# Minibinder mutations against an Altererythrobacter aspartyl protease family protein

The target was an aspartyl protease family protein from Altererythrobacter, and the sequence used may represent a single domain of it.

Target sequence: MRSISGRREHRRILLPVSVFSSAHPTDLTHETFDGLLDTGATASWISSKVVNRLGFRSIGKKPVVVATEIRQRPAYVFRLGLMGDDQPPTALPIVFAETLGFEISQASGFDVLLGMDVLSETDFSMYRDGRWTLAFG

The site combined two loop segments, one including His24, Pro25, Thr26 and Leu28 and the other running from Thr90 to Glu98, with nearby strand residues such as Arg2 and Arg79. The binder was a helical protein of 68 residues.

Starting binder: SIEALVRALRRQPGFDALQVAIATIRALRRRGEDAEARELYERMREVFRDDPGIAERLTRAYERIFAR

Predicted structure:
């Protein structure tokens, strides 16, 4: 069991999120990016920076609801991970189930939108004084 | 490769290694790599042979992943 704790900043919850290489499931190569915790997102998304840095290839265009429209957008399959506080540098992130998501068109201050596909496997608490905790693993 | 993955997981705490192993087996199964998923399971059973609690958790997860 691991956790990440922090404080809300500008009414956002930001945390480090690991993204794994898509080459093969046994490949544990990963890189850490800024993630936005979003309980209103049903799936997690990755920015163009993540796509380019890790060399992701789209699996094709898939329908996605944007505002009140259904659009066809390039989709990606990827695994996310969470390292947690107070872990040694040699630890592996806790790896979540492979998920299907889309490229974030316009991101400000984050590169991963961390949605309910991951958050449903966690214990998340948020407090009036601005503290939050995320427990997982 | 499976060998490189198993080597890396031997260096992790047992519960963490278990979590990564299960996630990897699931991903292999979803991609149709059933033989590789079974090989990873067998290798990790050997890794966990001296921890029956972890080994049992691995087996239960494996059975659920391959059940329909």
């Amino acid at each position: 069991m691991r956790s990440i704790s922090g404080r809300r900043e500008h009414r956002r919850i930001l945390l480090p999120v690991s993204v794994f290489s898509s080459a093969h499931p046994t490949d544990l190569t990963h890189e850490t990016f800024d993630g936005l915790l979003d309980t209103g997102a049903t799936a997690s998304w990755i920015s163009s920076k993540v796509v380019n840095r890790l060399g992701f290839r789209s699996i094709g265009k898939k329908p996605v609801v944007v505002a009140t429209e259904i659009r066809q957008r390039p989709a990606y399959v990827f695994r996310l991970g969470l390292m947690g506080d107070d872990q040694p540098p040699t630890a592996l992130p806790i790896v979540f189930a492979e998920t299907l998501g889309f490229e974030i068109s316009q991101a400000s201050g984050f590169d991963v939108l961390l949605g309910m596909d991951v958050l449903s496997e966690t214990d998340f608490s948020m407090y009036r004084d601005g503290r939050w905790t995320l427990a997982f693993g | 490769s499976i060998e490189a993955l198993v080597r890396a997981l031997r260096r992790q705490p047992g519960f963490d290694a278990l979590q990564v192993a299960i996630a990897t087996i699931r991903a292999l199964r979803r991609r149709g790599e059933d033989a590789e998923a079974r090989e990873l399971y067998e290798r990790m059973r050997e890794v966990f042979r001296d921890d029956p609690g972890i080994a049992e958790r691995l087996t239960r997860a494996y059975e659920r992943i391959f059940a329909r």

All structures and effects on binding described here were computed, and none has been tested by experiment. Each candidate carried one mutation and was compared with the template, the best design up to that point.

## 1. Alanine 8 to arginine

Mutating alanine 8 to arginine in the first helix left predicted affinity about the same. Alanine had made no consistent contact, whereas the longer arginine reached the target's Leu92. Meanwhile the binder's Leu28 and Glu36 stopped resting against the target's His24, which may have offset the gain. The starting design remained the template.

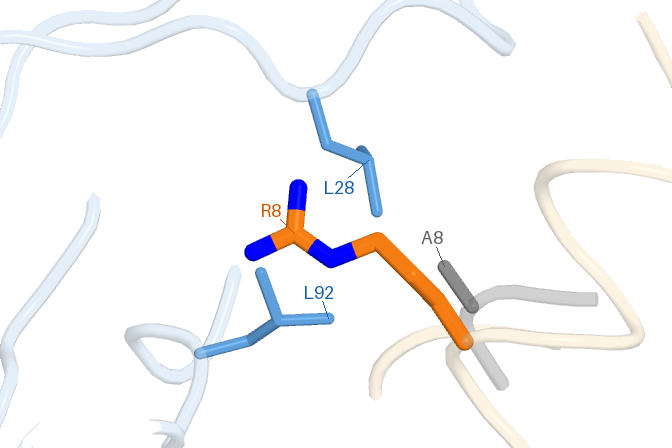
Alanine 8 to arginine beside target Leu28 and Leu92, with the old side chain in gray, the new one in orange and target residues in blue. In every panel, a dashed line is a polar contact in that particular model; the discussion ignores those that don't recur across predictions.

## 2. Alanine 27 to tyrosine

Changing alanine 27 to tyrosine in the second helix was predicted to diminish binding sharply. The alanine's methyl group had sat against the target's Pro25, and the tyrosine candidate could not be placed reliably on the target. There was probably no room for an aromatic ring where the two surfaces met so closely.

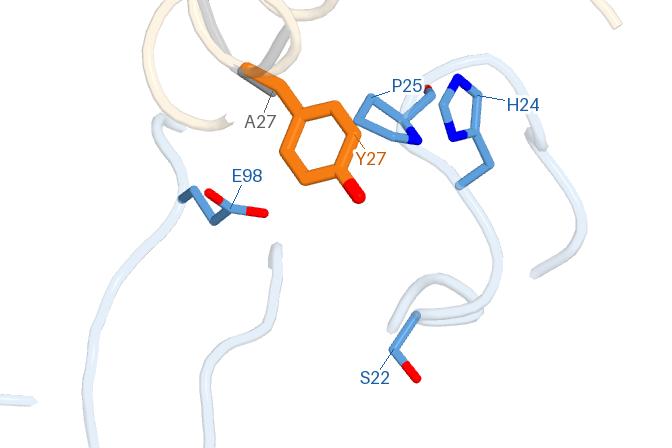
Alanine 27 to tyrosine, overlaid on the template's pose, with target Ser22, His24, Pro25 and Glu98.

## 3. Serine 1 to aspartate

With serine 1 changed to aspartate, the modelled interaction was essentially unchanged. Serine had only grazed the target's Thr26, while aspartate formed a hydrogen bond to it through the binder's backbone. A bond at a flexible chain end may be worth little, and the mutation was not kept.

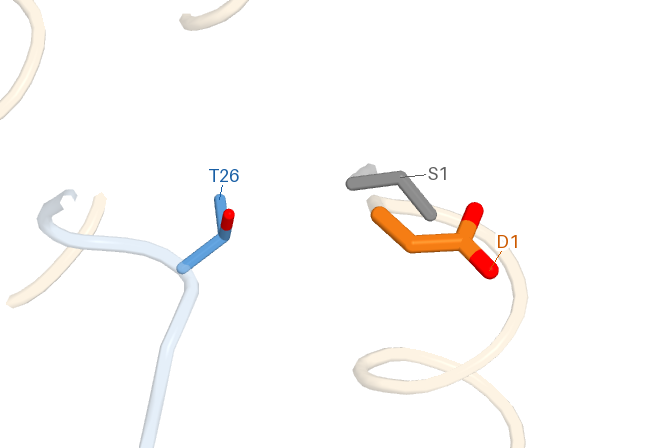
Serine 1 to aspartate next to target Thr26.

## 4. Leucine 28 to aspartate

Replacing leucine 28 with aspartate in the second helix made a far poorer predicted binder. Leucine had covered the target's His24 and Pro25, and no dependable binding arrangement emerged with aspartate. A short, charged side chain was probably a poor substitute for a hydrophobic one against those rings.

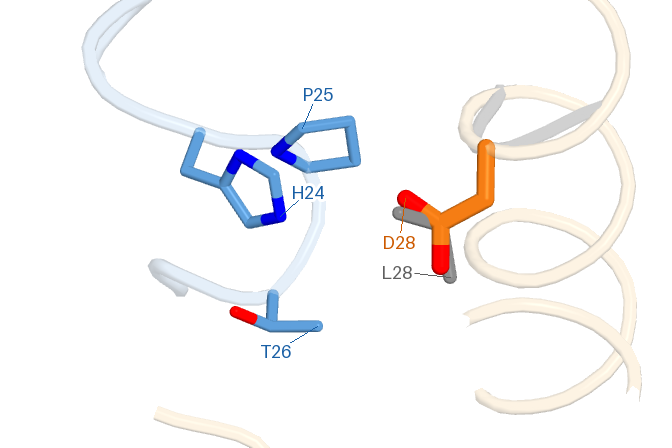
Leucine 28 to aspartate, overlaid on the template's pose, with target His24, Pro25 and Thr26.

## 5. Glutamine 19 to asparagine

Shortening glutamine 19 to asparagine in the second helix was predicted to boost binding. Glutamine had only brushed the target's Ile94. Asparagine settled against it and formed a hydrogen bond to the backbone of target Val95, although the binder's Phe15 lost touch with target Gly137. Having one less methylene apparently put the amide at a suitable distance from the target's main chain. This candidate became the template.

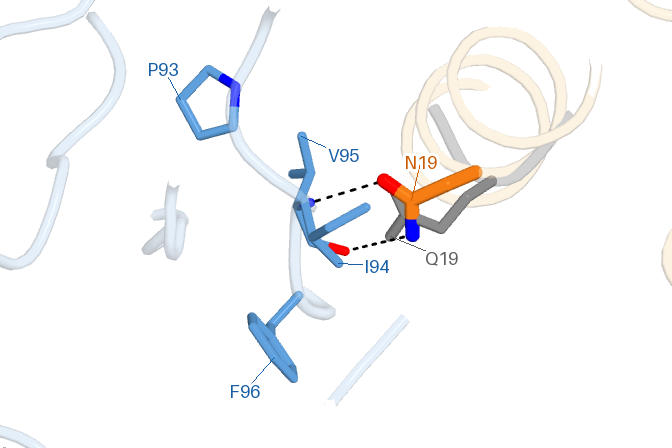
Glutamine 19 to asparagine alongside target Pro93, Ile94, Val95 and Phe96.

## 6. Aspartate 16 to histidine

Predicted affinity held level when aspartate 16, in the second helix, became histidine. The salt bridge to the target's Arg2 gave way to contacts with target Phe96 and Glu121, and the binder shifted. Its Gln12 took up a hydrogen bond to the backbone of target Val95, while its Asn19 lost one. This looked like an even trade between two arrangements, and the template stayed as it was.

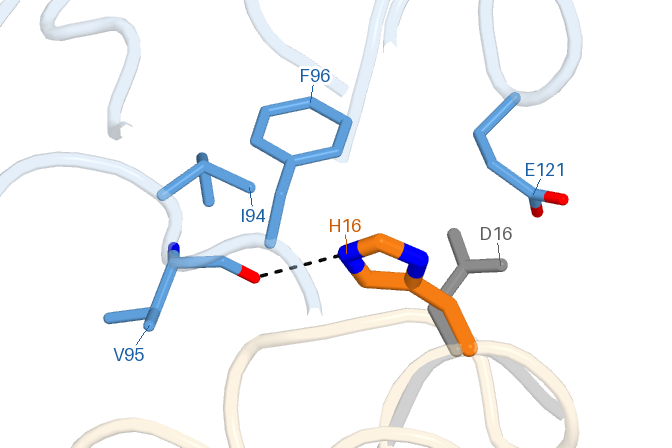
Aspartate 16 to histidine, with the earlier binder overlaid on the new pose, near target Ile94, Val95, Phe96 and Glu121.

## 7. Asparagine 19 to leucine

The mutation of asparagine 19 to leucine weakened the modelled interaction. Leucine still lay against the target's Ile94 and also reached Gly137, but its side chain could not hydrogen bond to the Val95 backbone. Farther away, the binder's Arg31 lost its salt bridge to target Glu98, and its Glu36 lost a hydrogen bond to target His24. The added nonpolar contact apparently did not make up for these polar losses.

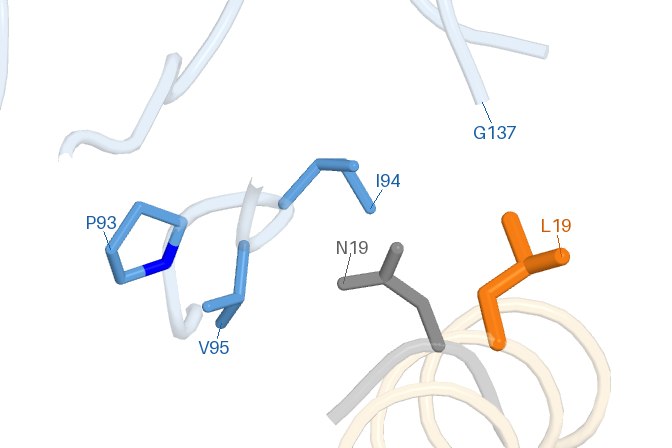
Asparagine 19 to leucine with target Pro93, Ile94, Val95 and Gly137.

## 8. Alanine 23 to glutamate

Exchanging alanine 23 for glutamate in the second helix gave a better predicted binder. Alanine had touched only the target's Val95, whereas glutamate extended along Val95, Phe96 and Ala97. The binder's Asn19 also drew against Val95, and its Thr24 gained a hydrogen bond to target Arg79. Glutamate's methylenes probably covered more of the nonpolar surface while leaving the carboxylate access to water. The mutation joined Asn19 in the template.

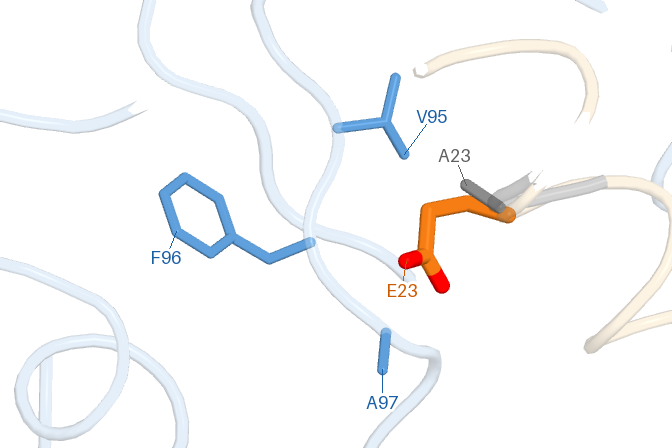
Alanine 23 to glutamate beside target Val95, Phe96 and Ala97.

## 9. Aspartate 16 to phenylalanine

When aspartate 16 was changed to phenylalanine, predicted affinity fell steeply. The ring lay against the target's Arg2 and Ile94 in place of the salt bridge, and the binder's Thr24 lost its bond to target Arg79. Histidine had given up the same salt bridge without penalty on an earlier template, so that loss alone was an incomplete explanation. Phenylalanine may have been too large and nonpolar to find a compensating arrangement.

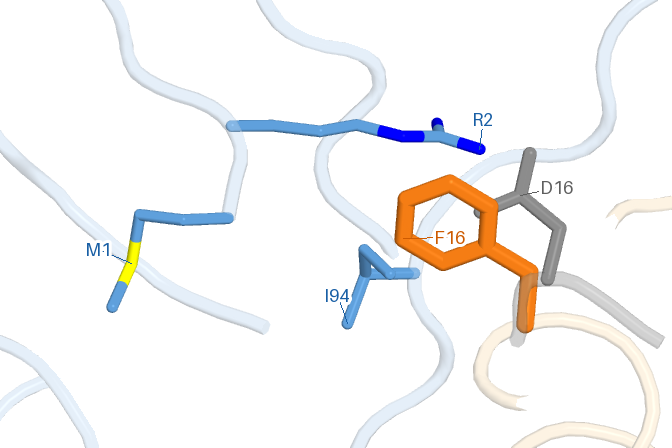
Aspartate 16 to phenylalanine near target Met1, Arg2 and Ile94.

## 10. Leucine 28 to isoleucine

Swapping leucine 28 for isoleucine was predicted to diminish binding. Isoleucine kept the contact with the target's Pro25 but no longer reached His24. Since the two side chains are equal in size and similarly hydrophobic, the likely cause was shape: isoleucine branches closer to the backbone.

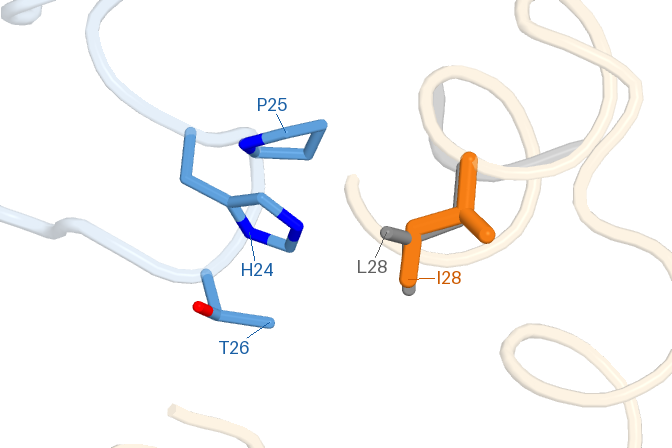
Leucine 28 to isoleucine facing target His24, Pro25 and Thr26.

## 11. Valine 20 to glutamate

The modelled interaction became much weaker on mutating valine 20 to glutamate in the second helix. Valine had rested on the target's Leu28, and the glutamate candidate had no trustworthy placement. The mutation probably forced a charge into a hydrophobic patch, where shedding water is costly.

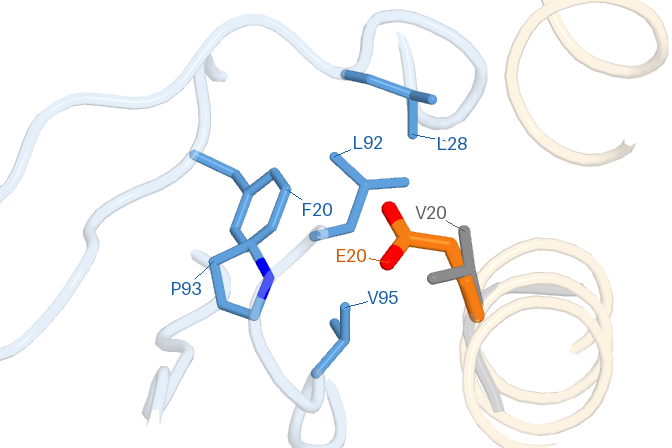
Valine 20 to glutamate, overlaid on the template's pose, among target Phe20, Leu28, Leu92, Pro93 and Val95.

## 12. Leucine 28 to alanine

Trimming leucine 28 to alanine caused a large fall in predicted affinity. With leucine's cover of the target's His24 and Pro25 removed, the position of the binder became uncertain. Alanine introduced no charge and suits helices well, which suggested that missing hydrophobic bulk was enough to undermine the interface.

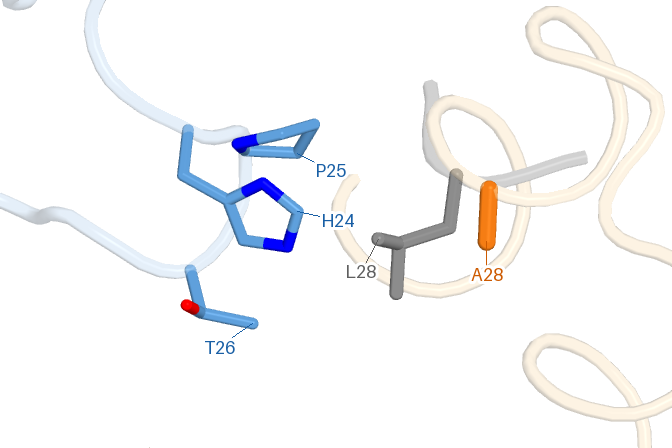
Leucine 28 to alanine, overlaid on the template's pose, with target His24, Pro25 and Thr26.

## 13. Leucine 28 to phenylalanine

Enlarging leucine 28 to phenylalanine produced a poorer predicted binder. The ring retained the target's His24 and Pro25 and added Thr26. However, hydrogen bonds from the binder's Thr24 to target Arg79 and from its Glu36 to target His24 disappeared. The extra bulk seemed to disturb neighboring interactions, though it cost less than alanine or aspartate had.

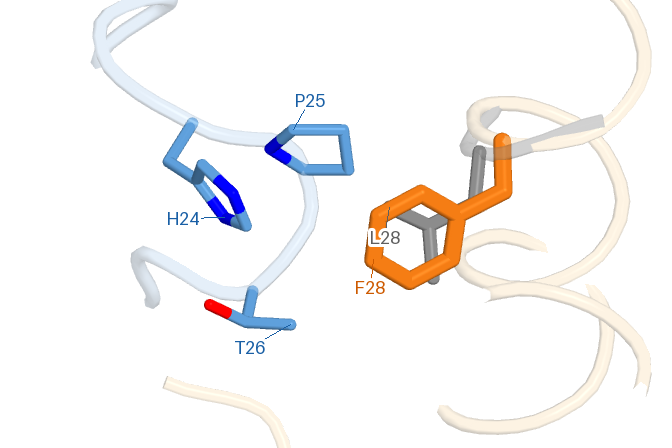
Leucine 28 to phenylalanine against target His24, Pro25 and Thr26.

## 14. Asparagine 19 to tryptophan

Predicted affinity fell with the change of asparagine 19 to tryptophan. Tryptophan preserved a hydrogen bond to the backbone of target Val95 and spread over Ile94, Phe96 and Gly137. Yet the binder's Glu23 lost contact with target Phe96 and Ala97. The hydrogen bond was therefore not sufficient, and the large ring may have unseated its neighbor one helical turn away.

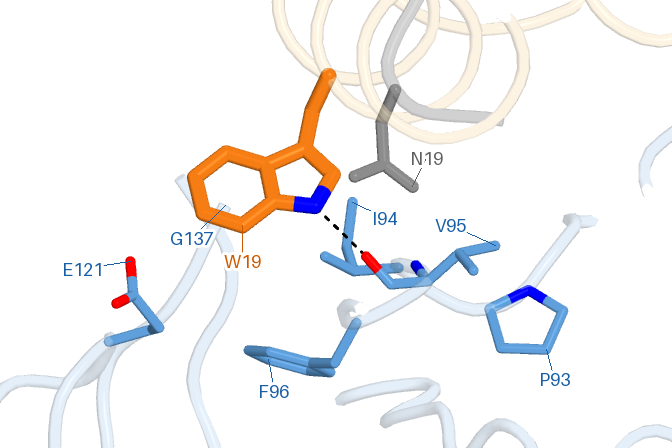
Asparagine 19 to tryptophan with target Ile94, Val95, Phe96 and Gly137.

## 15. Glutamate 23 to lysine

Turning glutamate 23 into lysine was predicted to diminish binding greatly. Lysine stayed against the target's Val95 and hydrogen bonded to its backbone, but left Phe96 and Ala97. The binder's Asn19 lost its hold on Val95, and its Thr24 lost the bond to target Arg79. Lysine may have competed with Asn19 for the backbone, and its positive charge may have been unwelcome with Arg79 nearby.

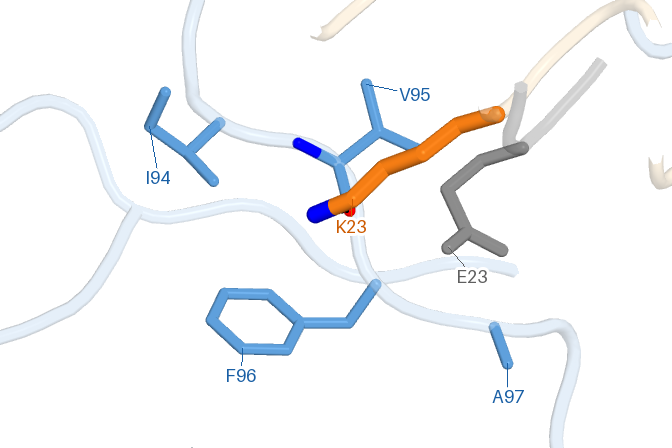
Glutamate 23 to lysine alongside target Ile94, Val95, Phe96 and Ala97.

## 16. Alanine 8 to arginine

On the template carrying Asn19 and Glu23, changing alanine 8 to arginine made the modelled interaction stronger. Where alanine had no lasting contact, arginine lay along the target's Leu92 and hydrogen bonded to the backbone of Thr90. That bond had been absent in the first candidate, so the intervening mutations may have positioned the binder to form it. The gain came despite losing the bond between binder Thr24 and target Arg79, along with some packing around target His24. Arg8 was carried forward.

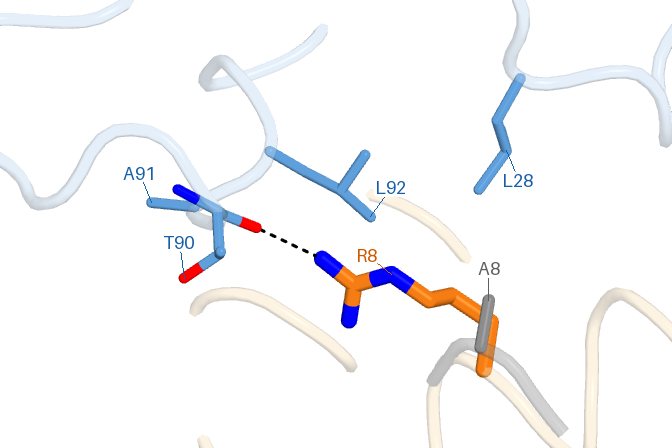
Alanine 8 to arginine near target Leu28, Thr90, Ala91 and Leu92.

## 17. Glutamate 46 to aspartate

Mutating glutamate 46 to aspartate in the third helix made no appreciable difference to predicted binding. Neither side chain engaged the target consistently, and the charge was conserved, so there was little to alter. The template was retained.

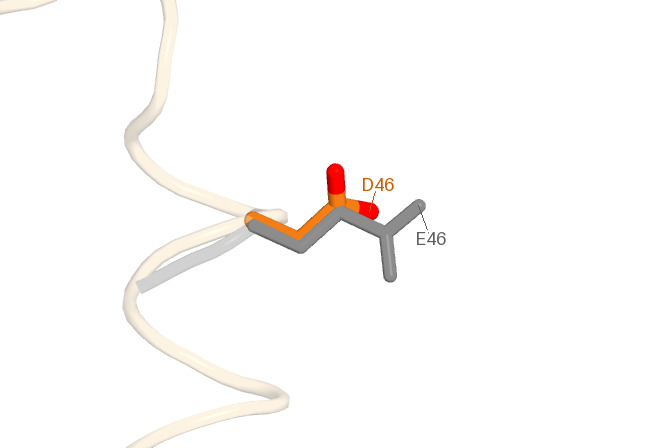
Glutamate 46 to aspartate, with no target residue close enough to be drawn.

## 18. Phenylalanine 15 to aspartate

Changing phenylalanine 15 to aspartate in the second helix gave an equally good predicted binder. Phenylalanine had lost its contact with target Gly137 when Asn19 was introduced, and aspartate made no regular contact either. That probably explained why so drastic a chemical change was tolerated. It was not adopted.

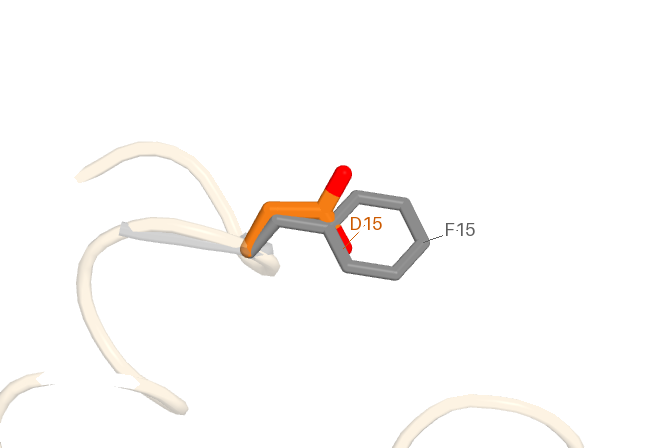
Phenylalanine 15 to aspartate, with no target residue near enough to show.

## The final design and what the target wants

Candidate 16 was the best overall, combining glutamine 19 to asparagine, alanine 23 to glutamate and alanine 8 to arginine. It was a far better predicted binder than the starting design, and its interface was modelled with confidence.

Final binder: SIEALVRRLRRQPGFDALNVAIETIRALRRRGEDAEARELYERMREVFRDDPGIAERLTRAYERIFAR

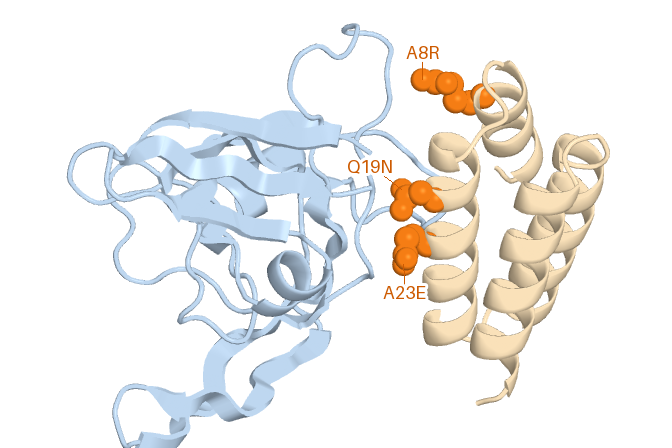
The final complex, with the target in pale blue, the binder in pale orange and the side chains that differ from the start as orange spheres.

The predictions favored a closely fitted hydrophobic center on the binder's second helix, with Val20 against target Leu28, and Ala27 and Leu28 against target Pro25. At binder position 28, leucine outperformed smaller, larger, differently branched and charged replacements.

Along the target's Thr90 to Glu98 segment, they favored polar side chains that could also lie against nonpolar surface. These were a compact Asn19 bonding to the Val95 backbone, Glu23 spanning Val95 to Ala97 and, with those in place, Arg8 reaching Leu92 and the Thr90 backbone. Salt bridges from binder Asp16 to target Arg2 and from binder Arg31 to target Glu98 flanked the interface, although histidine was tolerated at 16 and position 31 was never varied. Binder positions 1, 15 and 46 were indifferent to the mutations tried.

On these predictions, a binder should avoid aromatic bulk at positions 16, 19, 27 and 28, with that histidine the exception, as well as leucine at 19, negative charge at 20 or 28, and lysine at 23.